The starting design was a 113-residue nanobody (VHH) modelled against a group II intron maturase-specific domain-containing protein from Eubacteriales. All structures and binding effects described here were computed, and none was measured experimentally.

Target sequence, possibly one domain of the protein: MKKMKAEVKRNVNRRSLLVAKEEDLIKNLNPKITGWKNYYSTKRNEKWMQALDWYIICTFTRWYNKKHQRCNRMSKVGFVRNSIYEKGLKKMARA

Starting nanobody: EVQLVESGGGVVQPGGSLRLSCVASRISLSTYVMAWYRQTPGNQRDWLATIIGMRFEMYADSVKGRFTVSRDNAKNTVYLQMNSLRPEDTALYYCRDLMNDYWGQGTLVTVSS

Co-folded model of the target and the binder:
Amino acid sequence: MKKMKAEVKRNVNRRSLLVAKEEDLIKNLNPKITGWKNYYSTKRNEKWMQALDWYIICTFTRWYNKKHQRCNRMSKVGFVRNSIYEKGLKKMARA
Amino acid sequence: EVQLVESGGGVVQPGGSLRLSCVASRISLSTYVMAWYRQTPGNQRDWLATIIGMRFEMYADSVKGRFTVSRDNAKNTVYLQMNSLRPEDTALYYCRDLMNDYWGQGTLVTVSS
């Protein structure tokens, strides 16, 4: 868990990544999500898998709002969630 | 319909501590992704912290190290422990269900000498 949280933050929510396109962040993160899903799918329950998905959603939401200079770093959660999945972000959860 | 009720606000001196509570009624919807916000007059609500499941926590930079979000699922309650309070922390504090976009009524915190 701790390693995956740090990896998500390192690949999404850093100052140097504010100039990046959302699609590029997704492209770089997807192989890690696929690897984590393959390793953990038989070792962790669905709630655990969904919690990591929501951590990723919230991390992208923080990045999005920082990029757009919004004081509320957690605004537009629903929009960001839809946007990253439409652009091909992989899920830990089966559904 | 889900109702979120915040409590624990009050008046404290700078450097003091408070613990806010957010109790969810009709929890059957979800309390899985819960967040704390605050609002000063004439301004938008500012995000402070998010708790996801049992162990994921995220904090705004302005409160990191001073505020701690936690939960007690048996009581359907989320907490915000606020330490080292400053006058600029004076605000109306809200809890929010991020998944379903429900808000509580708010609880007032005043930090003044």

Residues are numbered sequentially along each chain, without an antibody numbering scheme. The nanobody sat on a largely helical surface. In its CDR2 loop, I52 lay against target A51, W54, Y55 and C58, F56 against target M1, K5, A51, L52 and Y55, and M58 against target Y55, C58 and T59. Binder V33 in CDR1 and M99 in CDR3 both met target W54, while binder L98 touched target M74. The framework also took part: W47 rested on target R62, R73 and M74, and R45 made a backbone hydrogen bond to target N72.

## Design 1: L98I

Binder L98, which rested against target M74, was changed to isoleucine. The design ranked worse than the starting nanobody, which remained the current lead. I98 contacted target V77 instead of M74. Since the two side chains are equal in size, branching closer to the backbone probably suited this site less well.

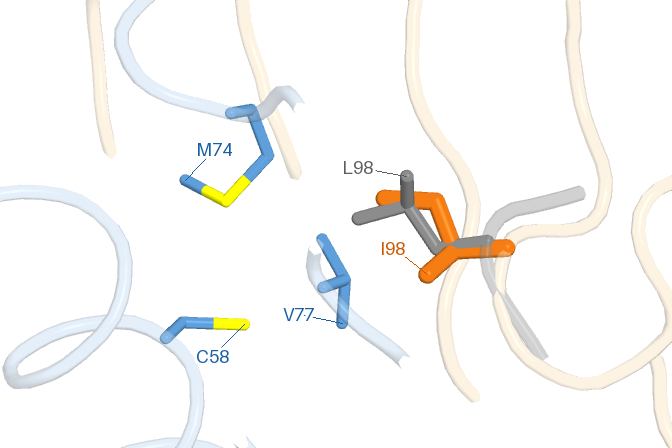
L98I beside target C58, M74 and V77, with the old side chain in gray, the new one in orange and target residues in blue. Only one of the repeated predictions is pictured each time, with dashes for its possible hydrogen bonds; the text follows the consensus of the predictions, so the two can differ.

## Design 2: R96L

Leucine replaced R96, a CDR3 residue that only grazed target M74. Predicted affinity was lower. L96 made no lasting target contact, and binder W47 lost its packing against target R73, although binder Y37 gained a hydrogen bond to target N72. The arginine may have helped organize this part of the interface.

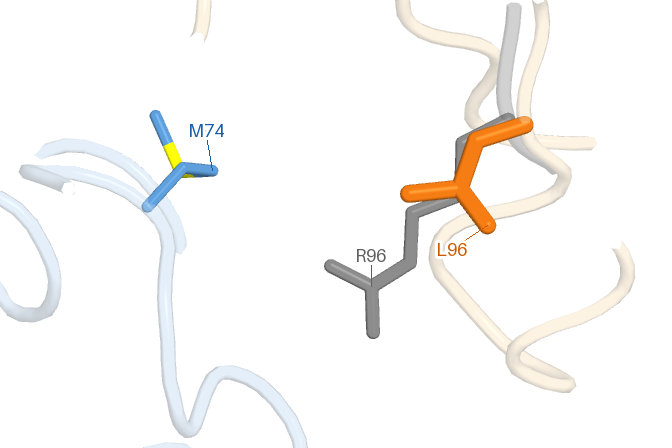
R96L beside target M74.

## Design 3: V33I

In CDR1, V33 lay against target W54 and was enlarged to isoleucine. The result was a large predicted loss. The nanobody could not be placed on the target with confidence, so the new contacts were unknown. A close fit beside the tryptophan may have left no room for another carbon.

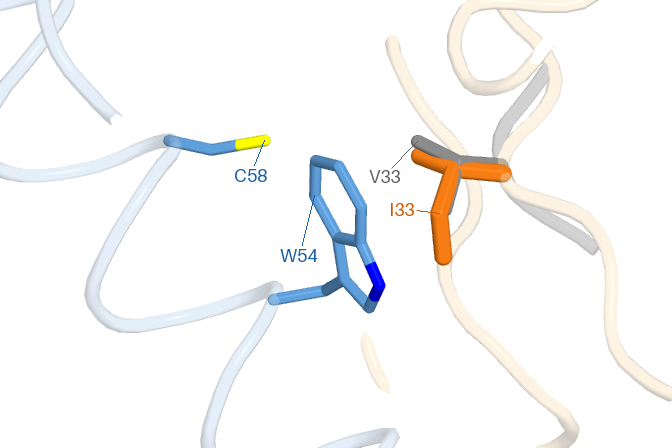
V33I with target W54 and C58.

## Design 4: Y32I

Binder Y32, in marginal contact with target K47, became isoleucine. This design outperformed the starting nanobody in silico and became the current lead. I32 had no persistent target contact, so contacts did not explain the gain. One possibility is that the tyrosine hydroxyl was poorly accommodated.

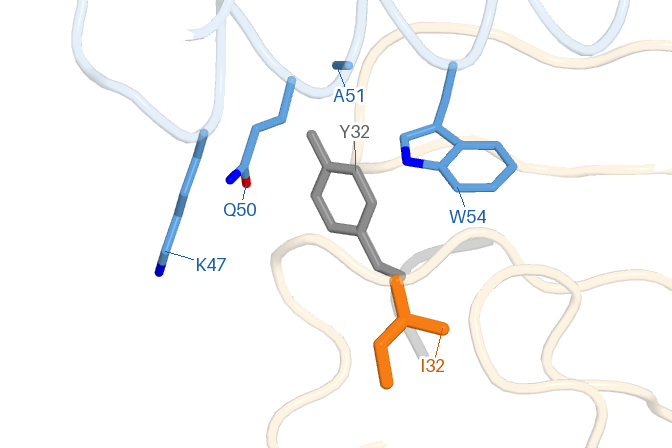
Y32I with target K47, Q50, A51 and W54.

## Design 5: V33T

With Y32I carried forward, threonine replaced binder V33 next to target W54. The design ranked far worse than the current lead and had no reliable binding orientation. Threonine resembles valine in shape but swaps a methyl for a hydroxyl, suggesting that this contact needed a nonpolar surface.

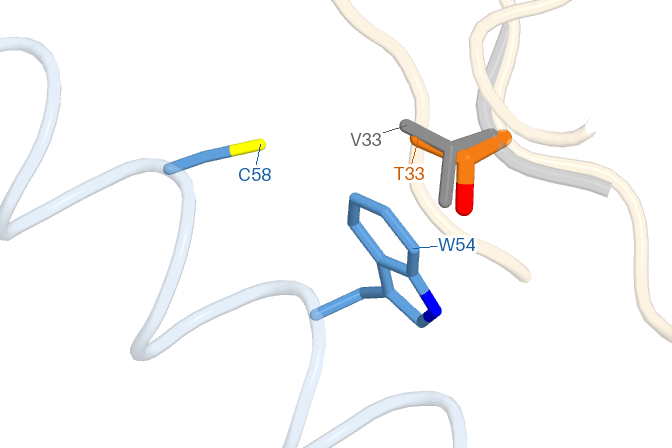
V33T overlaid on the earlier design's pose, with target W54 and C58.

## Design 6: L98Y

Tyrosine was introduced at binder L98, which touched target M74. The substitution was predicted to diminish binding sharply. No dependable model of the complex emerged, but the larger, rigid ring may not have fitted the space that leucine occupied.

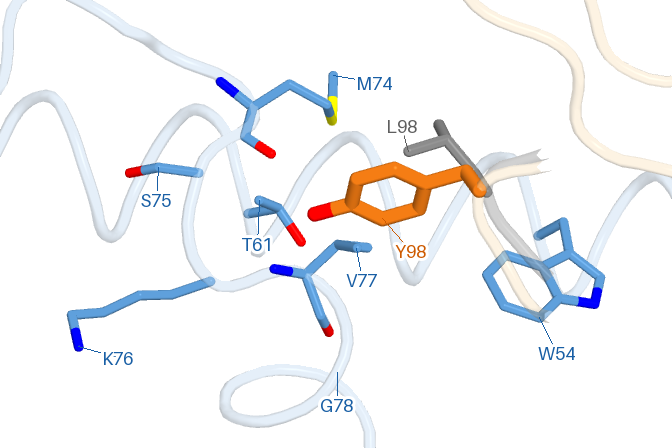
L98Y overlaid on the earlier pose, with target residues including W54, M74 and V77.

## Design 7: T31D

Binder T31, in CDR1, leaned on target K47 and was changed to aspartate. The design underperformed the current lead in silico, even though D31 formed a salt bridge with that lysine and binder R55 gained contact with target W48. The ion pair may not have repaid the cost of stripping water from its charges.

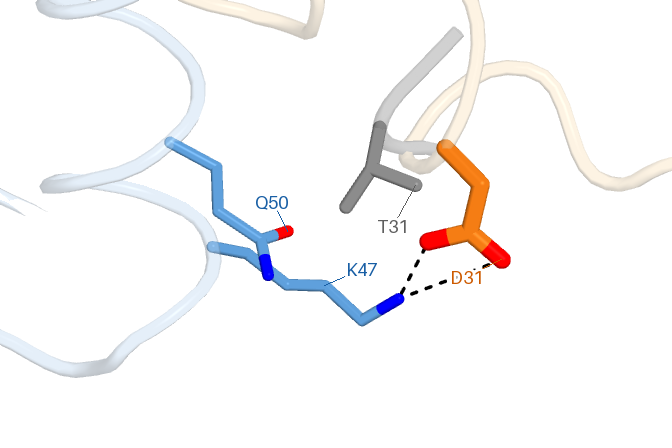
T31D with target K47 and Q50.

## Design 8: R96Y

Tyrosine took the place of binder R96, which lightly brushed target M74. This gave a predicted loss. Like leucine before it, Y96 found no stable partner on the target. Arginine's charge or flexible reach may have mattered, though the contacts did not show how.

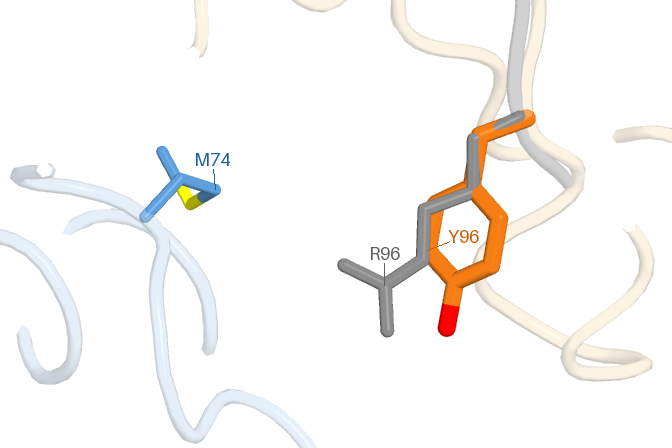
R96Y beside target M74.

## Design 9: Y59K

Binder Y59, which made a backbone hydrogen bond to target R62, became lysine. Predicted affinity was lower than for the current lead. K59 scarcely reached that arginine, and binder R55 lost contact with target M1. A positive charge near the arginine may have pushed this stretch of CDR2 out of position.

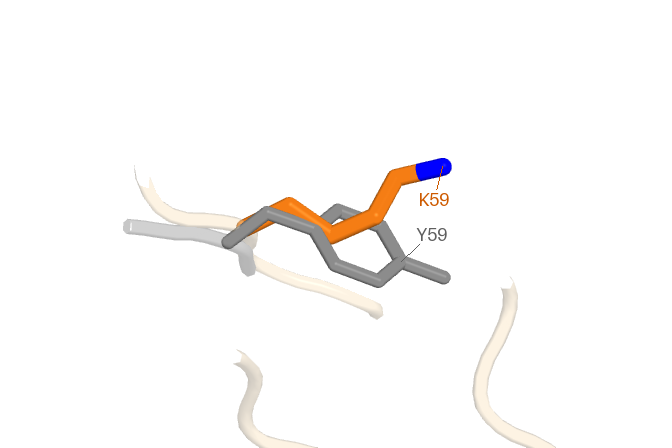
Y59K, with no target residue near enough to be drawn.

## Design 10: F56V

Valine replaced binder F56, whose ring lay among target M1, K5, A51, L52 and Y55. The design ranked far worse, and its placement on the target was uncertain. Valine is hydrophobic but was probably too short to span the surface that phenylalanine covered.

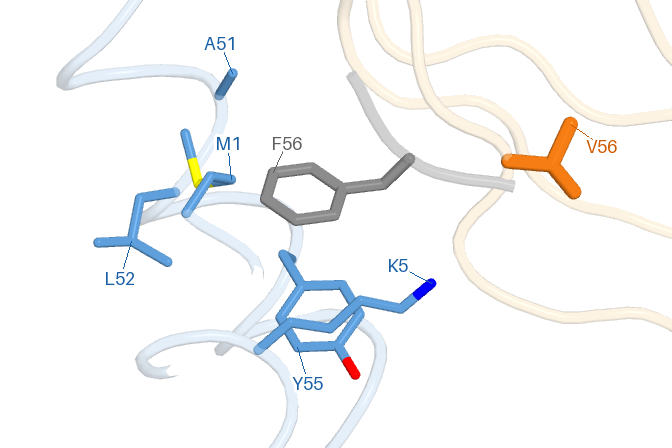
F56V overlaid on the earlier pose, with target M1, K5, A51, L52 and Y55.

## Design 11: M58V+M99E

Two binder methionines changed together. M58, then touching target Y55, C58, T59 and R62, became valine, and M99, against target W54, became glutamate. Predicted affinity was much lower.

V58 retained only target Y55 and R62, while E99 still lay against target W54. Binder I32 gained contact with target Q50, but binder Y59 lost its backbone hydrogen bond to target R62. Reduced packing at position 58 or a charge beside the tryptophan could have been responsible, and the two effects could not be separated.

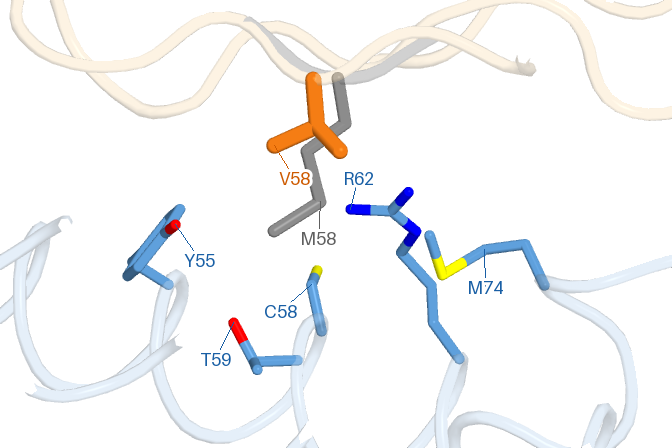
M58V with target Y55, C58, T59, R62 and M74.

## Design 12: L98N

Asparagine was substituted for binder L98 at its contact with target M74. A large predicted loss followed, with no trustworthy arrangement of the complex. Asparagine is close to leucine in size but polar. Together with the isoleucine and tyrosine results, this suggested that both leucine's shape and its hydrophobicity mattered.

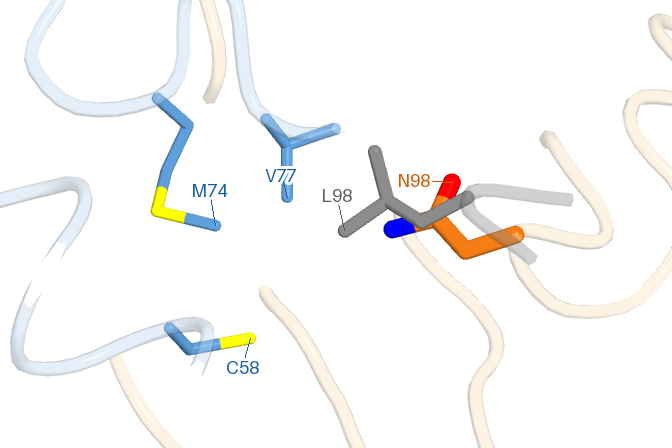
L98N with target C58, M74 and V77.

## Design 13: S30Y+R55Y

Tyrosines replaced binder S30, which touched and hydrogen-bonded to target K47, and binder R55, which rested on target M1. The pair was predicted to boost binding, and both joined Y32I in the current lead.

Binder Y30 had no sustained target contact, whereas binder Y55 settled against target W48 and A51. Binder I52 lost contact with target C58. Aromatic packing at position 55 was a plausible source of the gain, but neither substitution was tested alone.

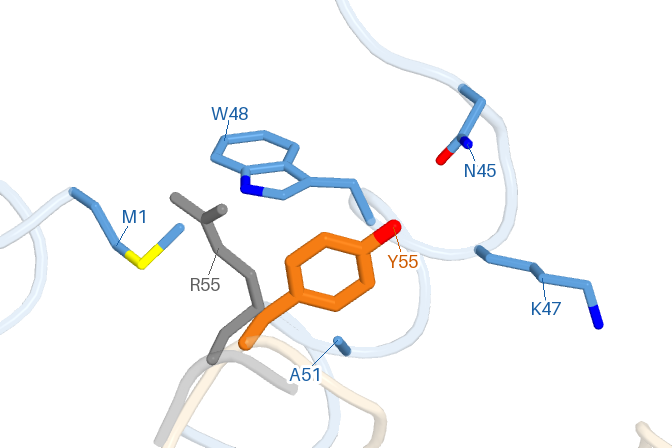
R55Y with target M1, N45, K47, W48 and A51.

## Design 14: F56Y+L98Y

Binder F56, which contacted target M1, K5, A51, L52 and Y55, and binder L98, which contacted target M74, both became tyrosine. The design greatly underperformed the current lead in silico and could not be positioned reliably. L98Y alone had already caused a large predicted loss, so this result said little about F56Y.

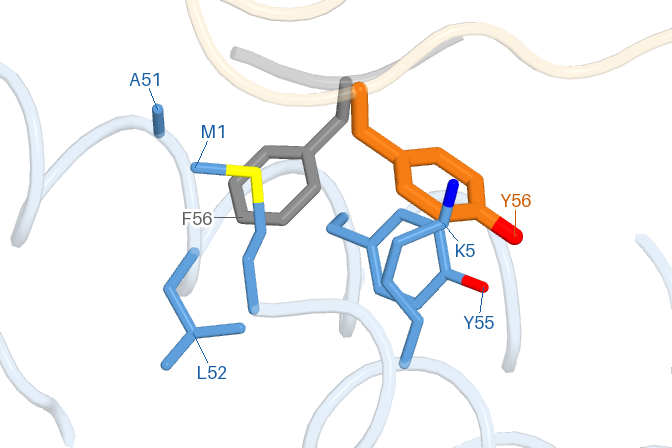
F56Y from the paired substitution, overlaid on the earlier pose with target M1, K5, A51, L52 and Y55.

## Design 15: F56T

Threonine replaced binder F56 in the same patch around target L52 and Y55. Predicted affinity was far lower, and no well-defined complex was obtained. As with valine, a short branched side chain probably left the ring's space unfilled, and here it also brought a polar group.

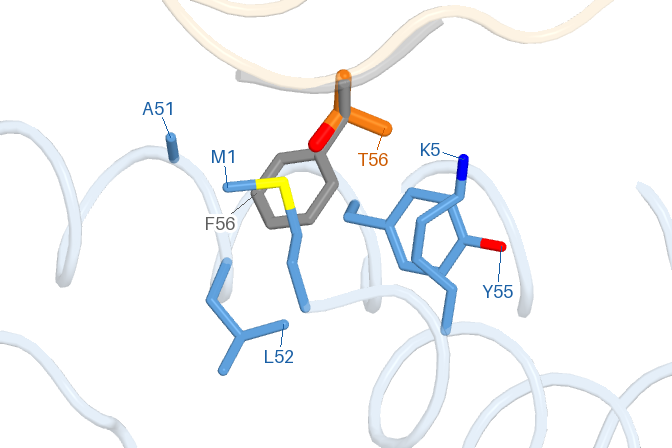
F56T overlaid on the earlier pose, with target M1, K5, A51, L52 and Y55.

## Design 16: I32F

Binder I32, inherited from design 4 and lacking a consistent target contact, was changed to phenylalanine. The design ranked better and became the current lead. F32 packed against target Q50, A51 and W54. Its ring apparently reached a surface that isoleucine did not cover, without the hydroxyl of the original tyrosine.

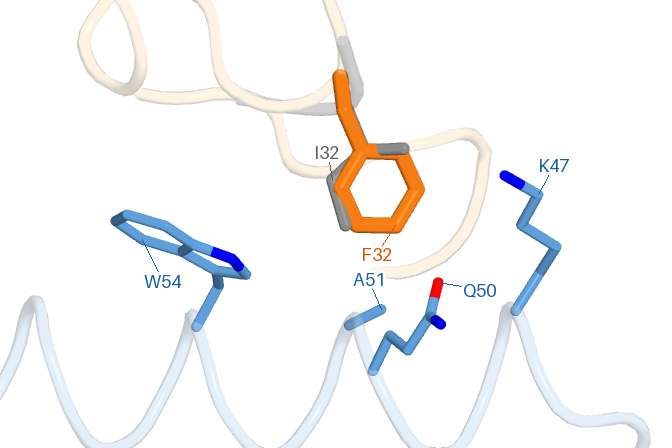
I32F with target K47, Q50, A51 and W54.

## Design 17: F56W

Binder F56, now touching target W48 as well as M1, K5, A51, L52 and Y55, was enlarged to tryptophan. This was predicted to diminish binding greatly. W56 kept all those partners except W48. Elsewhere, binder Q44 lost its hydrogen bond and packing with target R73, and binder R96 lost a hydrogen bond to the backbone of target M74. The bulkier ring may have shifted the nanobody enough to disturb these contacts.

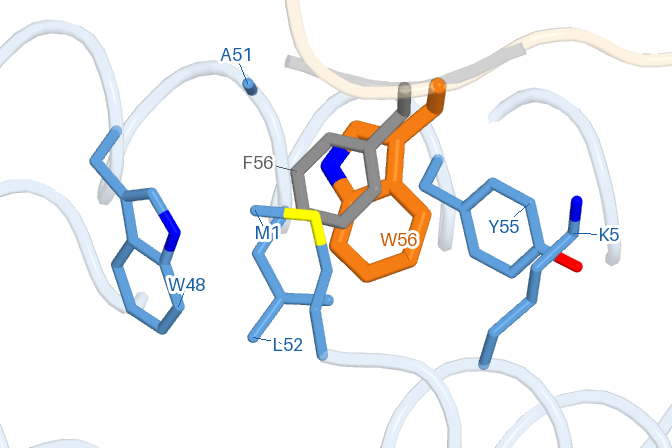
F56W with target M1, K5, W48, A51, L52 and Y55.

## Design 18: F56Y

Tyrosine replaced binder F56 as a single substitution, amid target M1, K5, W48, A51, L52 and Y55. The design ranked far worse than the current lead, and its binding geometry was unresolved. Only a hydroxyl had been added, which suggested that the site lacked either room or a hydrogen-bonding partner for it.

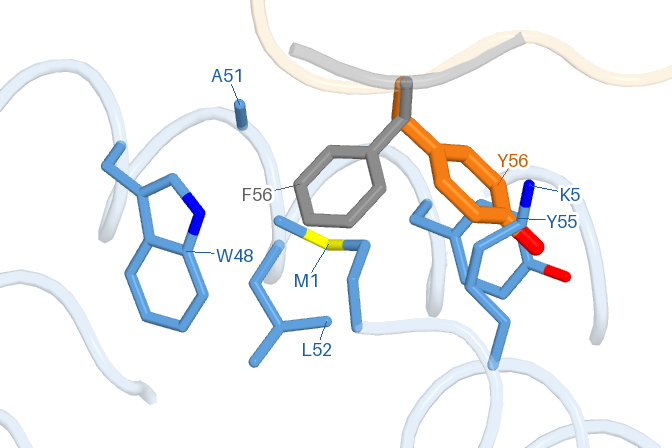
F56Y overlaid on the earlier pose, with target M1, K5, W48, A51, L52 and Y55.

## The final design and the target's preferences

Design 16 was the best overall. It differed from the starting nanobody by S30Y+Y32F+R55Y, ranked far better, and had a confidently predicted interface.

Final sequence: EVQLVESGGGVVQPGGSLRLSCVASRISLYTFVMAWYRQTPGNQRDWLATIIGMYFEMYADSVKGRFTVSRDNAKNTVYLQMNSLRPEDTALYYCRDLMNDYWGQGTLVTVSS

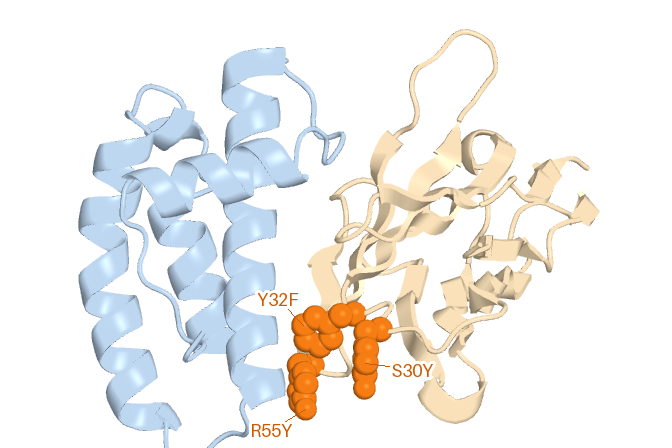
The whole final complex, with the target in pale blue, the binder in pale orange and the side chains of S30Y+Y32F+R55Y as orange spheres.

The predictions favored a binder that covered the target's helical face from K47 to C58 with closely fitting hydrophobic and aromatic side chains. Binder I52, F56 and M58 gathered around target Y55, while binder F32, V33 and M99 met target W54. Phenylalanine was the best residue tried at binder position 32. Tyrosine at binder position 55, favored together with Y30, lay against target K47, W48 and A51 and hydrogen-bonded to target N45.

A more polar set of contacts held the target loop containing R73 and M74. Binder Q44 hydrogen-bonded to target R73, binder D46 formed a salt bridge with it, and binder W47 packed against both loop residues. Binder Y37 and R96 hydrogen-bonded to the backbone of target M74, which may explain why arginine was preferred over leucine or tyrosine at position 96.

The predictions also favored keeping phenylalanine at binder position 56, valine at 33 and leucine at 98, although L98 was not among the final model's main contacts. Every change in size, branching or polarity tried at these positions lowered predicted affinity, usually by a wide margin. They likewise argued against the charge-introducing substitutions T31D and Y59K and the pair M58V+M99E, even where a new salt bridge formed.